# Antibody substitutions against holo-[acyl-carrier-protein] synthase

Target, holo-[acyl-carrier-protein] synthase from unclassified Candidatus Bipolaricaulota (possibly one domain): MGHYKGGKAADCPLSRIGVDLVEVKRIHELLERYGDRFLQRFFSPAEVSYALAVPSPLREERLAARFAAKEAFIKALGKTVPLREVQVLKGERGAPSLEFRGKRYPVSLSHTRDLAVAVVLIPPGRSA

Starting antibody Fv, with heavy (H:) and light (L:) chains each numbered sequentially: VH: EVKLQESGGGLVQPGGSMKLSCVASGFTYDFFEMSWVRQSPEKGLEWVAEIMEEPDDSATHYAESVKGKFIISRDDSKSRLYLQMNSLRAEDTGIYYCVLELWISEEDIYWGQGTSVTVSS VL: DIQLTQSPAFMAASPGEKVTITCSVSSSGPFGYLHWYQQKSETSPKPWIYGTSYPTSGVPVRFSGSGSGTSYSLTISSMEAEDAATYYCQQWNLHYATFGGGTKLEIK

The predicted pose of the binder on its target:
């Protein structure tokens, strides 16, 4: 584990990495229990539109992937921010893009039918 | 384990004020809602107010029957919930429960044991 | 404003009897799911069935929930003494919860 402290003496600052796993089943349960309350709490309107464009179980998979990315982002950031402001959008060629308050961050997503996983990287010198 | 403990209930005259408190512990997730639900023989279970715990955006919502009379709030540590009750009337009598919602937990809704409020002369 | 109406308000059942409690909702939201709580004397309500038909942890298999739209039910396939309690239905609106009036179930 590489650490350095103090100002500008080192030219190799560490990136911060966040990872999170989300069960698709849990997203299904949250939708059943809370419906629109859950969606509006944690997702942007664009993300909701994207998820609701398909039926279950694909809807839950879309939401699980986005939720995992949001959780991974706050882990990488080291502080909690409003998750509905952490937008996971489709970028060029369908690759995921994570955006928060006008800044973009690297994100990678993978899933099975049961689990979604996300990894988010915050490059050195970028704050959110 | 999650624990919720209410306090501050008792007897109060009509028109009076009372402040309820609830201590929440045993969870680490930063996204949760806390609310008050009351119960009386006449009205059964009645949701009263909620406060949404989120960085930069704490939002409150109230049942129409208590809007303008009750104020839900929390302390800086987010572990203690309050309900300031003003202009109390007989119909505000009941058992007041503190309720915690943890969004991603398998057991995501927790209720306290309740505190009794009696509004009577 | 959503109203939940439970029926019956009170009933008693013998051990082994099938019990059905109903909950009617005045209007159906975009996610027409209904939740059930069990409350025993001198205790707080416990989540019992969520999402219309999914028991919470520890709920006996004799309990089931069903329904859609504006009509929902909670069924006990074979009544046991420990099932004596008051049962409430509940539904979320966007920012708040609405509860039914309750059904008090006693053992004969």
């Amino acid at each position: 584990m590489g650490h350095y402290k103090g100002g500008k003496a080192a030219d190799c600052p560490l990136s911060r990495i966040g990872v999170d796993l989300v069960e698709v089943k849990r997203i299904h349960e949250l939708l059943e229990r809370y419906g629109d309350r859950f969606l509006q709490r944690f997702f942007s309107p664009a993300e909701v539109s994207y998820a609701l464009a398909v039926p279950s179980p694909l809807r839950e998979e879309r939401l699980a992937a986005r939720f995992a990315a949001k959780e991974a982002f706050i882990k990488a950031l080291g502080k909690t921010v409003p998750l509905r402001e952490v937008q996971v959008l489709k970028g060029e060629r369908g690759a995921p893009s994570l955006e928060f308050r006008g800044k973009r961050y690297p994100v990678s997503l993978s899933h099975t039918r049961d689990l979604a996983v996300a990894v988010v990287l915050i490059p050195p010198g970028r704050s959110a | 384990e999650v624990k919720l403990q209410e306090s501050g209930g008792g007897l109060v005259q009509p028109g009076g004020s009372m402040k309820l408190s609830c201590v929440a512990s045993g969870f680490t997730y930063d996204f949760f809602e806390m609310s008050w639900v009351r119960q009386s023989p006449e009205k059964g279970l009645e949701w009263v107010a909620e406060i949404m715990e989120e960085p930069d955006d704490s939002a409150t919502h109230y049942a129409e029957s208590v809007k303008g009379k009750f104020i839900i709030s929390r302390d800086d540590s987010k572990s203690r919930l309050y309900l300031q009750m003003n202009s109390l009337r007989a119909e505000d009598t009941g058992i007041y429960y503190c309720v915690l919602e943890l969004w991603i937990s398998e057991e995501d809704i927790y209720w306290g044991q309740g505190t009794s409020v009696t509004v009577s002369s | 404003d959503i109203q939940l109406t439970q029926s019956p308000a009170f009933m008693a059942a013998s051990p082994g009897e099938k019990v059905t409690i109903t909950c009617s909702v005045s209007s159906s939201g975009p996610f027409g799911y209904l939740h059930w709580y069990q409350q025993k004397s001198e205790t707080s309500p416990k989540p019992w069935i969520y999402g219309t038909s999914y028991p919470t942890s520890g709920v006996p298999v004799r309990f089931s929930g069903s329904g859609s739209g504006t009509s929902y039910s909670l069924t006990i396939s074979s009544m046991e003494a420990e099932d004596a309690a008051t049962y409430y239905c509940q539904q979320w609106n966007l920012h708040y919860a609405t509860f039914g009036g309750g059904t008090k179930l006693e053992i004969k």

All structures and binding effects described here were computed rather than measured.

## 1. L:Phe31Ile

In CDR-L1, L:Phe31 rested against target Gly35, Asp36 and Leu39. Isoleucine was computed to be strongly unfavorable. No reliable binding pose emerged, perhaps because a branched side chain could not cover this surface as the flat ring had.

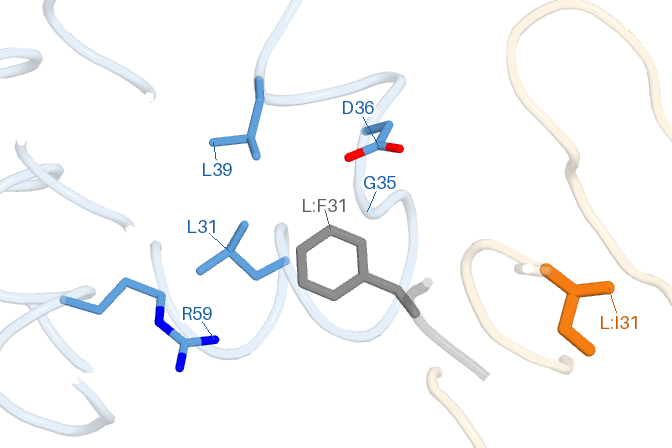
L:Phe31Ile overlaid on the baseline pose near target Gly35, Asp36 and Leu39, with the old side chain gray, the new one orange and target residues blue. Here and below, any dashes link polar atoms that lie close in one sampled model; the text counts only contacts that most of the models share.

## 2. H:Glu107Pro and L:Trp92Leu

H:Glu107 in CDR-H3 had no steady partner, while L:Trp92 in CDR-L3 contacted target Tyr34 and Arg37. The calculation disfavored the pair. The pose was uncertain; proline may have constrained its loop, but neither substitution was tested alone.

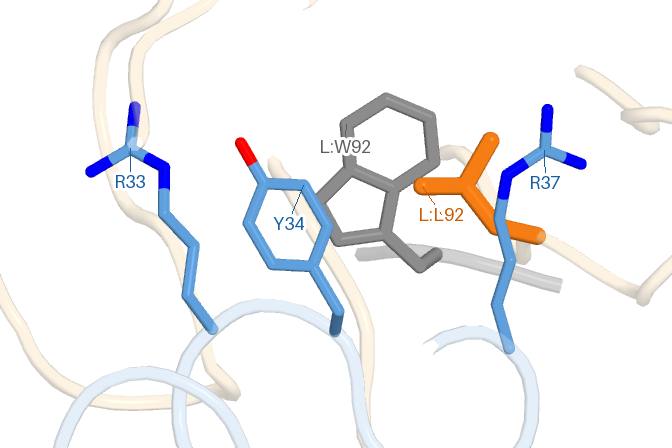
L:Trp92Leu beside target Arg33, Tyr34 and Arg37.

## 3. H:Phe31Val and H:Trp103Pro

H:Phe31 in CDR-H1 touched target Phe42, Ile74, Thr80 and Leu83. H:Trp103 in CDR-H3 lay among target Tyr34, Arg37, Phe38, Arg41 and Phe42, its backbone hydrogen-bonded to Arg26. The modelled interface deteriorated sharply. The antibody could not be placed reliably, plausibly because removing both aromatic side chains sacrificed extensive packing.

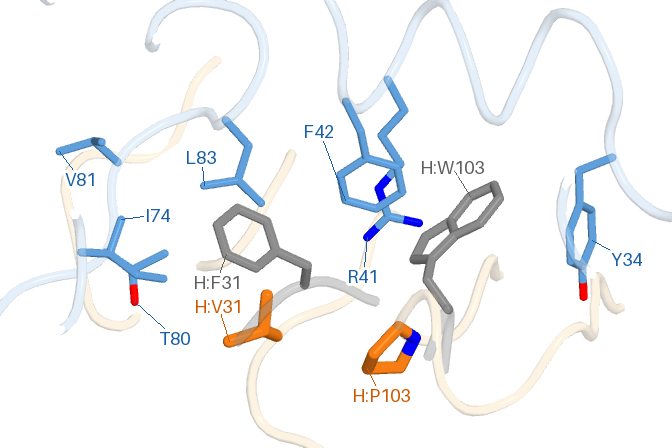
H:Phe31Val and H:Trp103Pro with target Tyr34, Arg41, Phe42 and Leu83.

## 4. H:Glu54Lys

H:Glu54 in CDR-H2 formed salt bridges with target Arg41 and Arg84 and touched Pro82. Lysine was predicted to destabilize the complex greatly. No dependable pose remained, probably because a positive charge would repel both arginines.

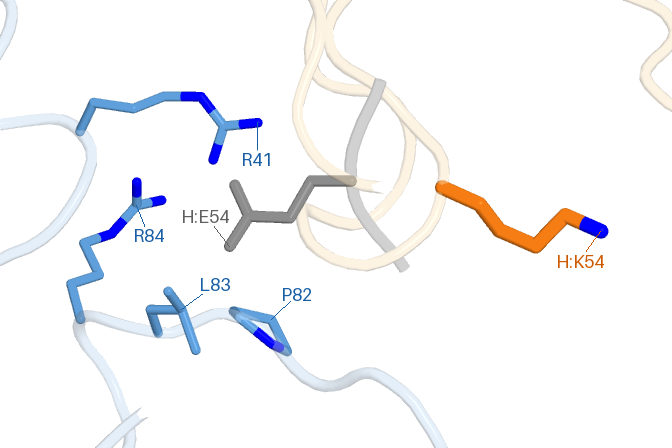
H:Glu54Lys near target Arg41, Pro82 and Arg84.

## 5. L:Pro30Ile

L:Pro30 in CDR-L1 only grazed target Asp36. With isoleucine, the modelled interaction got much weaker. The pose became uncertain, a result that so marginal a contact did not explain.

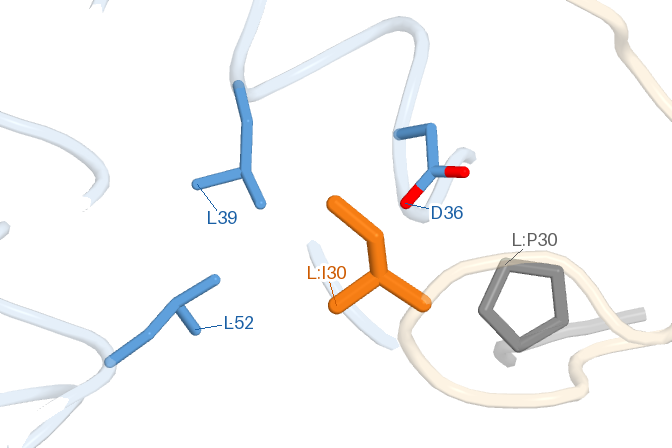
L:Pro30Ile with target Asp36, Leu39 and Leu52.

## 6. H:Glu106Val

H:Glu106 in CDR-H3 made no consistent contact with the target. Valine was strongly favored by the calculation, and this variant became the baseline.

H:Val106 nestled against Glu29, Leu30 and Arg33 on a target helix. A small nonpolar group probably suited the leucine and its neighbors' hydrocarbon stems better than an acid near target Glu29. Elsewhere, H:Tyr29 gained a hydrogen bond to target Arg26, and H:Phe32 a backbone bond to target Arg41. H:Glu101 switched its salt bridge from target Arg37 to Arg33, while H:Glu33 lost its bridge to target Arg41.

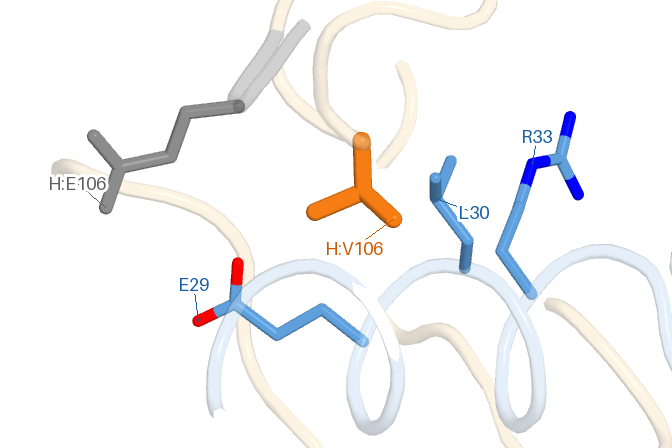
H:Glu106Val near target Glu29, Leu30 and Arg33, with the earlier binder overlaid on the new pose.

## 7. H:Asp30Asn and L:His35Tyr

H:Asp30 hydrogen-bonded to target Thr80, while L:His35 lay against target Arg33 and bonded to its backbone. Together, the substitutions were computed to be highly unfavorable. No trustworthy pose was found. Tyrosine may have been too bulky, or the lost charge may have mattered.

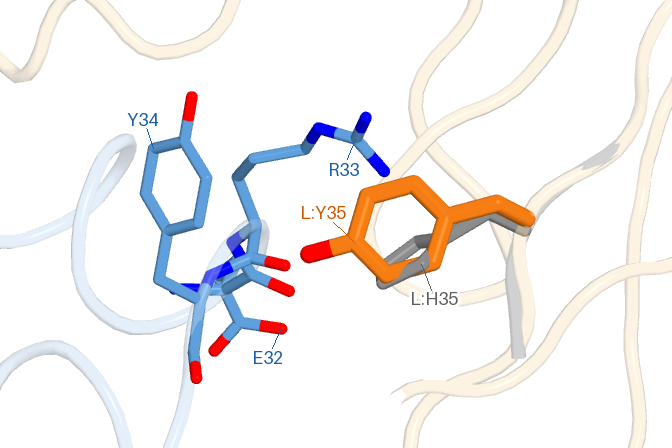
L:His35Tyr overlaid on the baseline pose beside target Glu32, Arg33 and Tyr34.

## 8. H:Ile109Gln and L:Trp92Glu

H:Ile109 in CDR-H3 leaned on target Arg33, and L:Trp92 on target Arg37. The modelled interaction weakened greatly, leaving no well-defined pose. Arginine has a hydrocarbon stem as well as a charged tip, and these polar replacements may have covered the stems poorly.

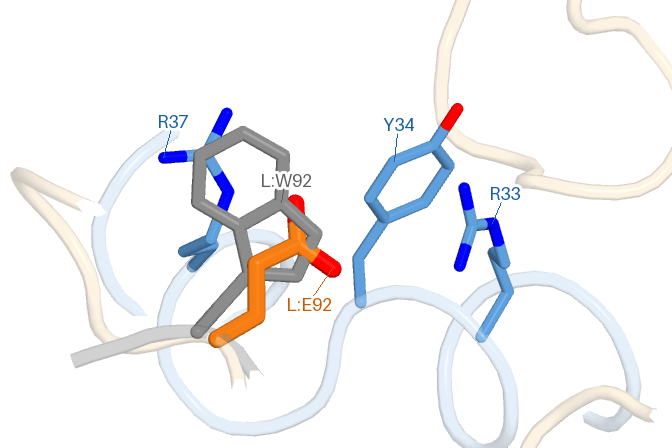
L:Trp92Glu overlaid on the baseline pose near target Arg33, Tyr34 and Arg37.

## 9. L:Pro30Ile

This substitution recurred on the baseline carrying H:Val106, where L:Pro30 still brushed target Asp36. It was computed to be roughly neutral and was not kept. Isoleucine found no steady partner. L:His35 gained a hydrogen bond to target Arg33, while H:Val106 lost contact with target Leu30 and L:Phe31 with target Leu39. The contrast with variant 5 suggested that H:Val106 made the design more tolerant of this change.

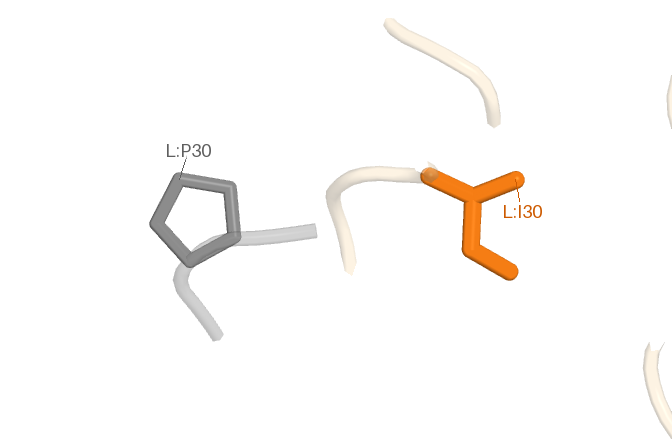
L:Pro30Ile with the earlier binder overlaid on the new pose and no target residue close enough to draw.

## 10. H:Pro55Gly and L:Tyr33His

H:Pro55 in CDR-H2 sat against target loop residues Thr80, Val81 and Pro82, and L:Tyr33 against target Glu32 and Gly35. The calculation strongly disfavored this variant. Glycine made no lasting contact, histidine merely skimmed the surface, and the polar contacts gained in variant 6 disappeared. Lost packing at either site could have been responsible.

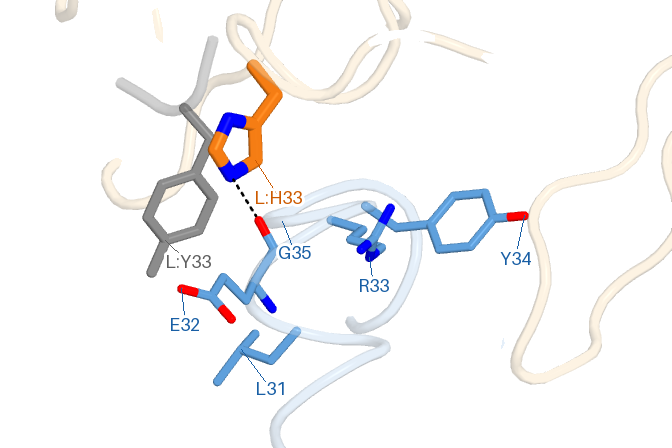
L:Tyr33His beside target Leu31, Glu32, Tyr34 and Gly35.

## 11. H:Phe32Arg and L:Leu94Tyr

H:Phe32 bonded through its backbone to target Arg41. L:Leu94 in CDR-L3 contacted target Asp36, Arg37 and Gln40, with a backbone bond to Arg37. The pair was predicted to destabilize the complex severely, and the pose was unresolved. Added positive charge near target Arg41 and crowding by tyrosine were both possible causes.

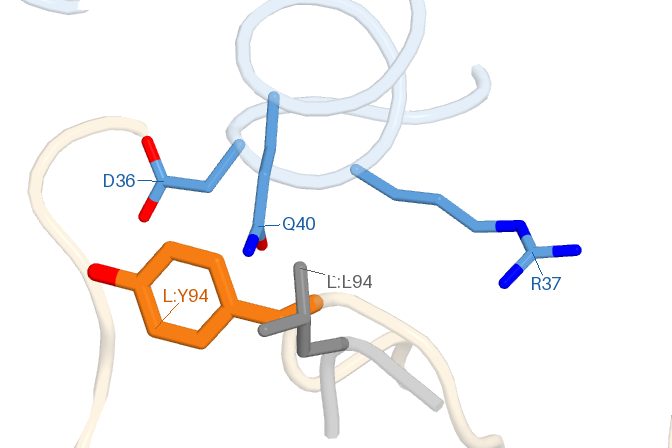
L:Leu94Tyr with target Asp36, Arg37 and Gln40.

## 12. L:Gly51Phe and L:Leu94Lys

L:Gly51 in CDR-L2 scarcely reached target Glu32, while L:Leu94 lay against target Asp36, Arg37 and Gln40. The modelled interface deteriorated greatly. The antibody adopted a different pose, with phenylalanine against target Lys25, Arg26 and Glu29, and lysine grazing target Glu32 and Arg33. Either the added bulk or the charge may have conflicted with the earlier arrangement.

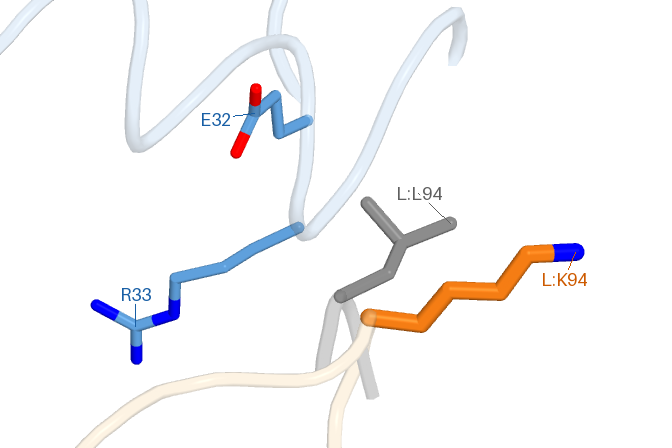
L:Leu94Lys near target Glu32 and Arg33, with the earlier binder overlaid on the new pose.

## 13. H:Phe32Leu and H:Pro55Ile

H:Phe32 made its backbone bond to target Arg41, and H:Pro55 covered target Thr80 through Pro82. With both replaced, the modelled interaction got far weaker. Leucine hardly contacted target Arg41, and isoleucine retained only target Thr80. H:Tyr29 lost its hydrogen bonds to target Arg26 and Glu71, and H:Glu53 its backbone bond to target Arg41, suggesting that both CDR loops had shifted.

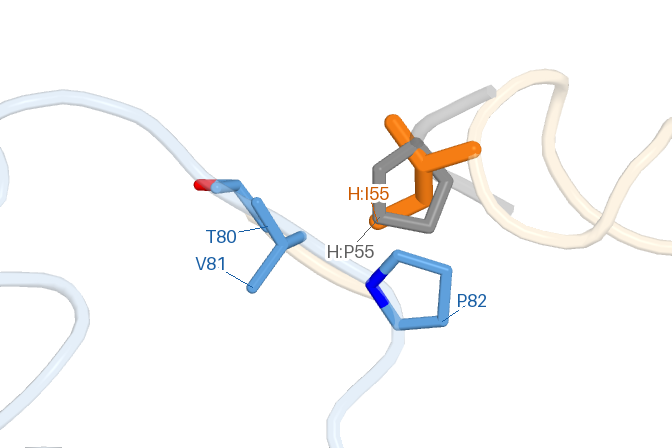
H:Pro55Ile beside target Thr80, Val81 and Pro82.

## 14. H:Glu53Val and L:Trp92Leu

H:Glu53 in CDR-H2 bonded through its backbone to target Arg41, and L:Trp92 touched target Arg37. The pair was predicted to stabilize the complex, and both substitutions joined the baseline.

Valine preserved the backbone bond, and leucine contacted target Arg33, Tyr34 and Arg37. The backbones of L:Asn93 and L:Tyr96 replaced that of L:Leu94 in bonding to target Arg37, and L:His35 gained a bond to target Arg33. The smaller leucine may have let CDR-L3 settle differently. However, it also appeared in the disfavored variant 2, with another partner and baseline, so neither substitution could be credited alone.

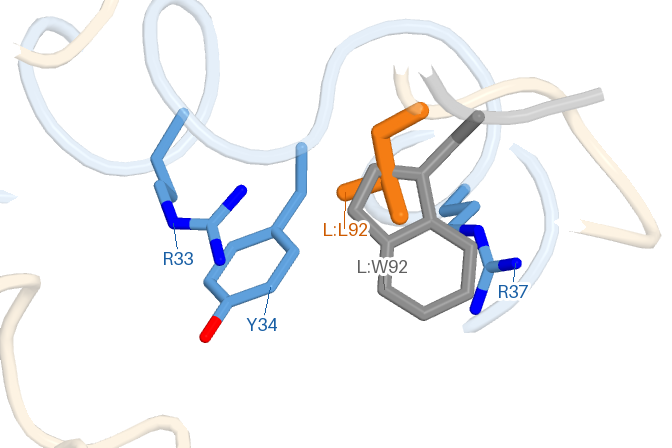
L:Trp92Leu with target Arg33, Tyr34 and Arg37.

## 15. H:Phe31Val

H:Phe31 spanned target Phe42, Thr80 and Leu83. Valine was computed to be unfavorable and was not kept. It reached only target Phe42, while H:Tyr29 lost both hydrogen bonds and H:Trp103 its backbone bond to target Arg26. The ring's reach probably helped hold neighboring contacts in place.

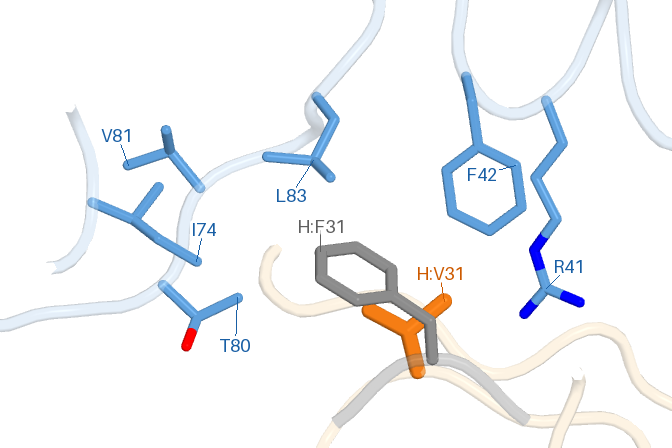
H:Phe31Val near target Phe42, Thr80 and Leu83.

## The final design and what the target wants

Variant 14 was the best overall. Carrying H:Glu53Val, H:Glu106Val and L:Trp92Leu, it had a confidently modelled interface and was computed to be far more favorable than the start.

Final sequence: VH: EVKLQESGGGLVQPGGSMKLSCVASGFTYDFFEMSWVRQSPEKGLEWVAEIMVEPDDSATHYAESVKGKFIISRDDSKSRLYLQMNSLRAEDTGIYYCVLELWISVEDIYWGQGTSVTVSS VL: DIQLTQSPAFMAASPGEKVTITCSVSSSGPFGYLHWYQQKSETSPKPWIYGTSYPTSGVPVRFSGSGSGTSYSLTISSMEAEDAATYYCQQLNLHYATFGGGTKLEIK

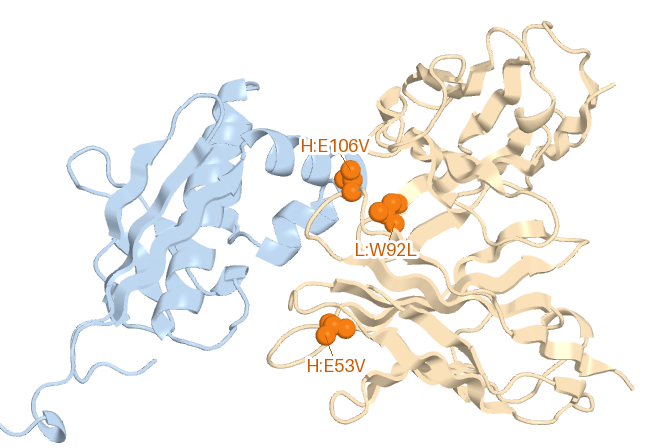
The final complex, with the target pale blue, the binder pale orange and side chains that differ from the start as orange spheres.

The predictions favored aromatic side chains at H:31 and H:103 around target Phe42, and a small nonpolar one at H:106 against target Glu29, Leu30 and Arg33. Around the target's arginines, they favored an acid at H:54, nonpolar packing from H:109, L:92 and L:94, and backbone hydrogen bonds. Leucine at L:92 was favored in company with valine at H:53.

They disfavored reversing the charge at H:54 and swapping phenylalanine for a smaller branched residue at H:31 or, in the starting design, L:31. Paired substitutions gave less direct grounds for keeping H:Trp103, H:Pro55 and L:His35, and for avoiding polar replacements at H:109, L:92 and L:94.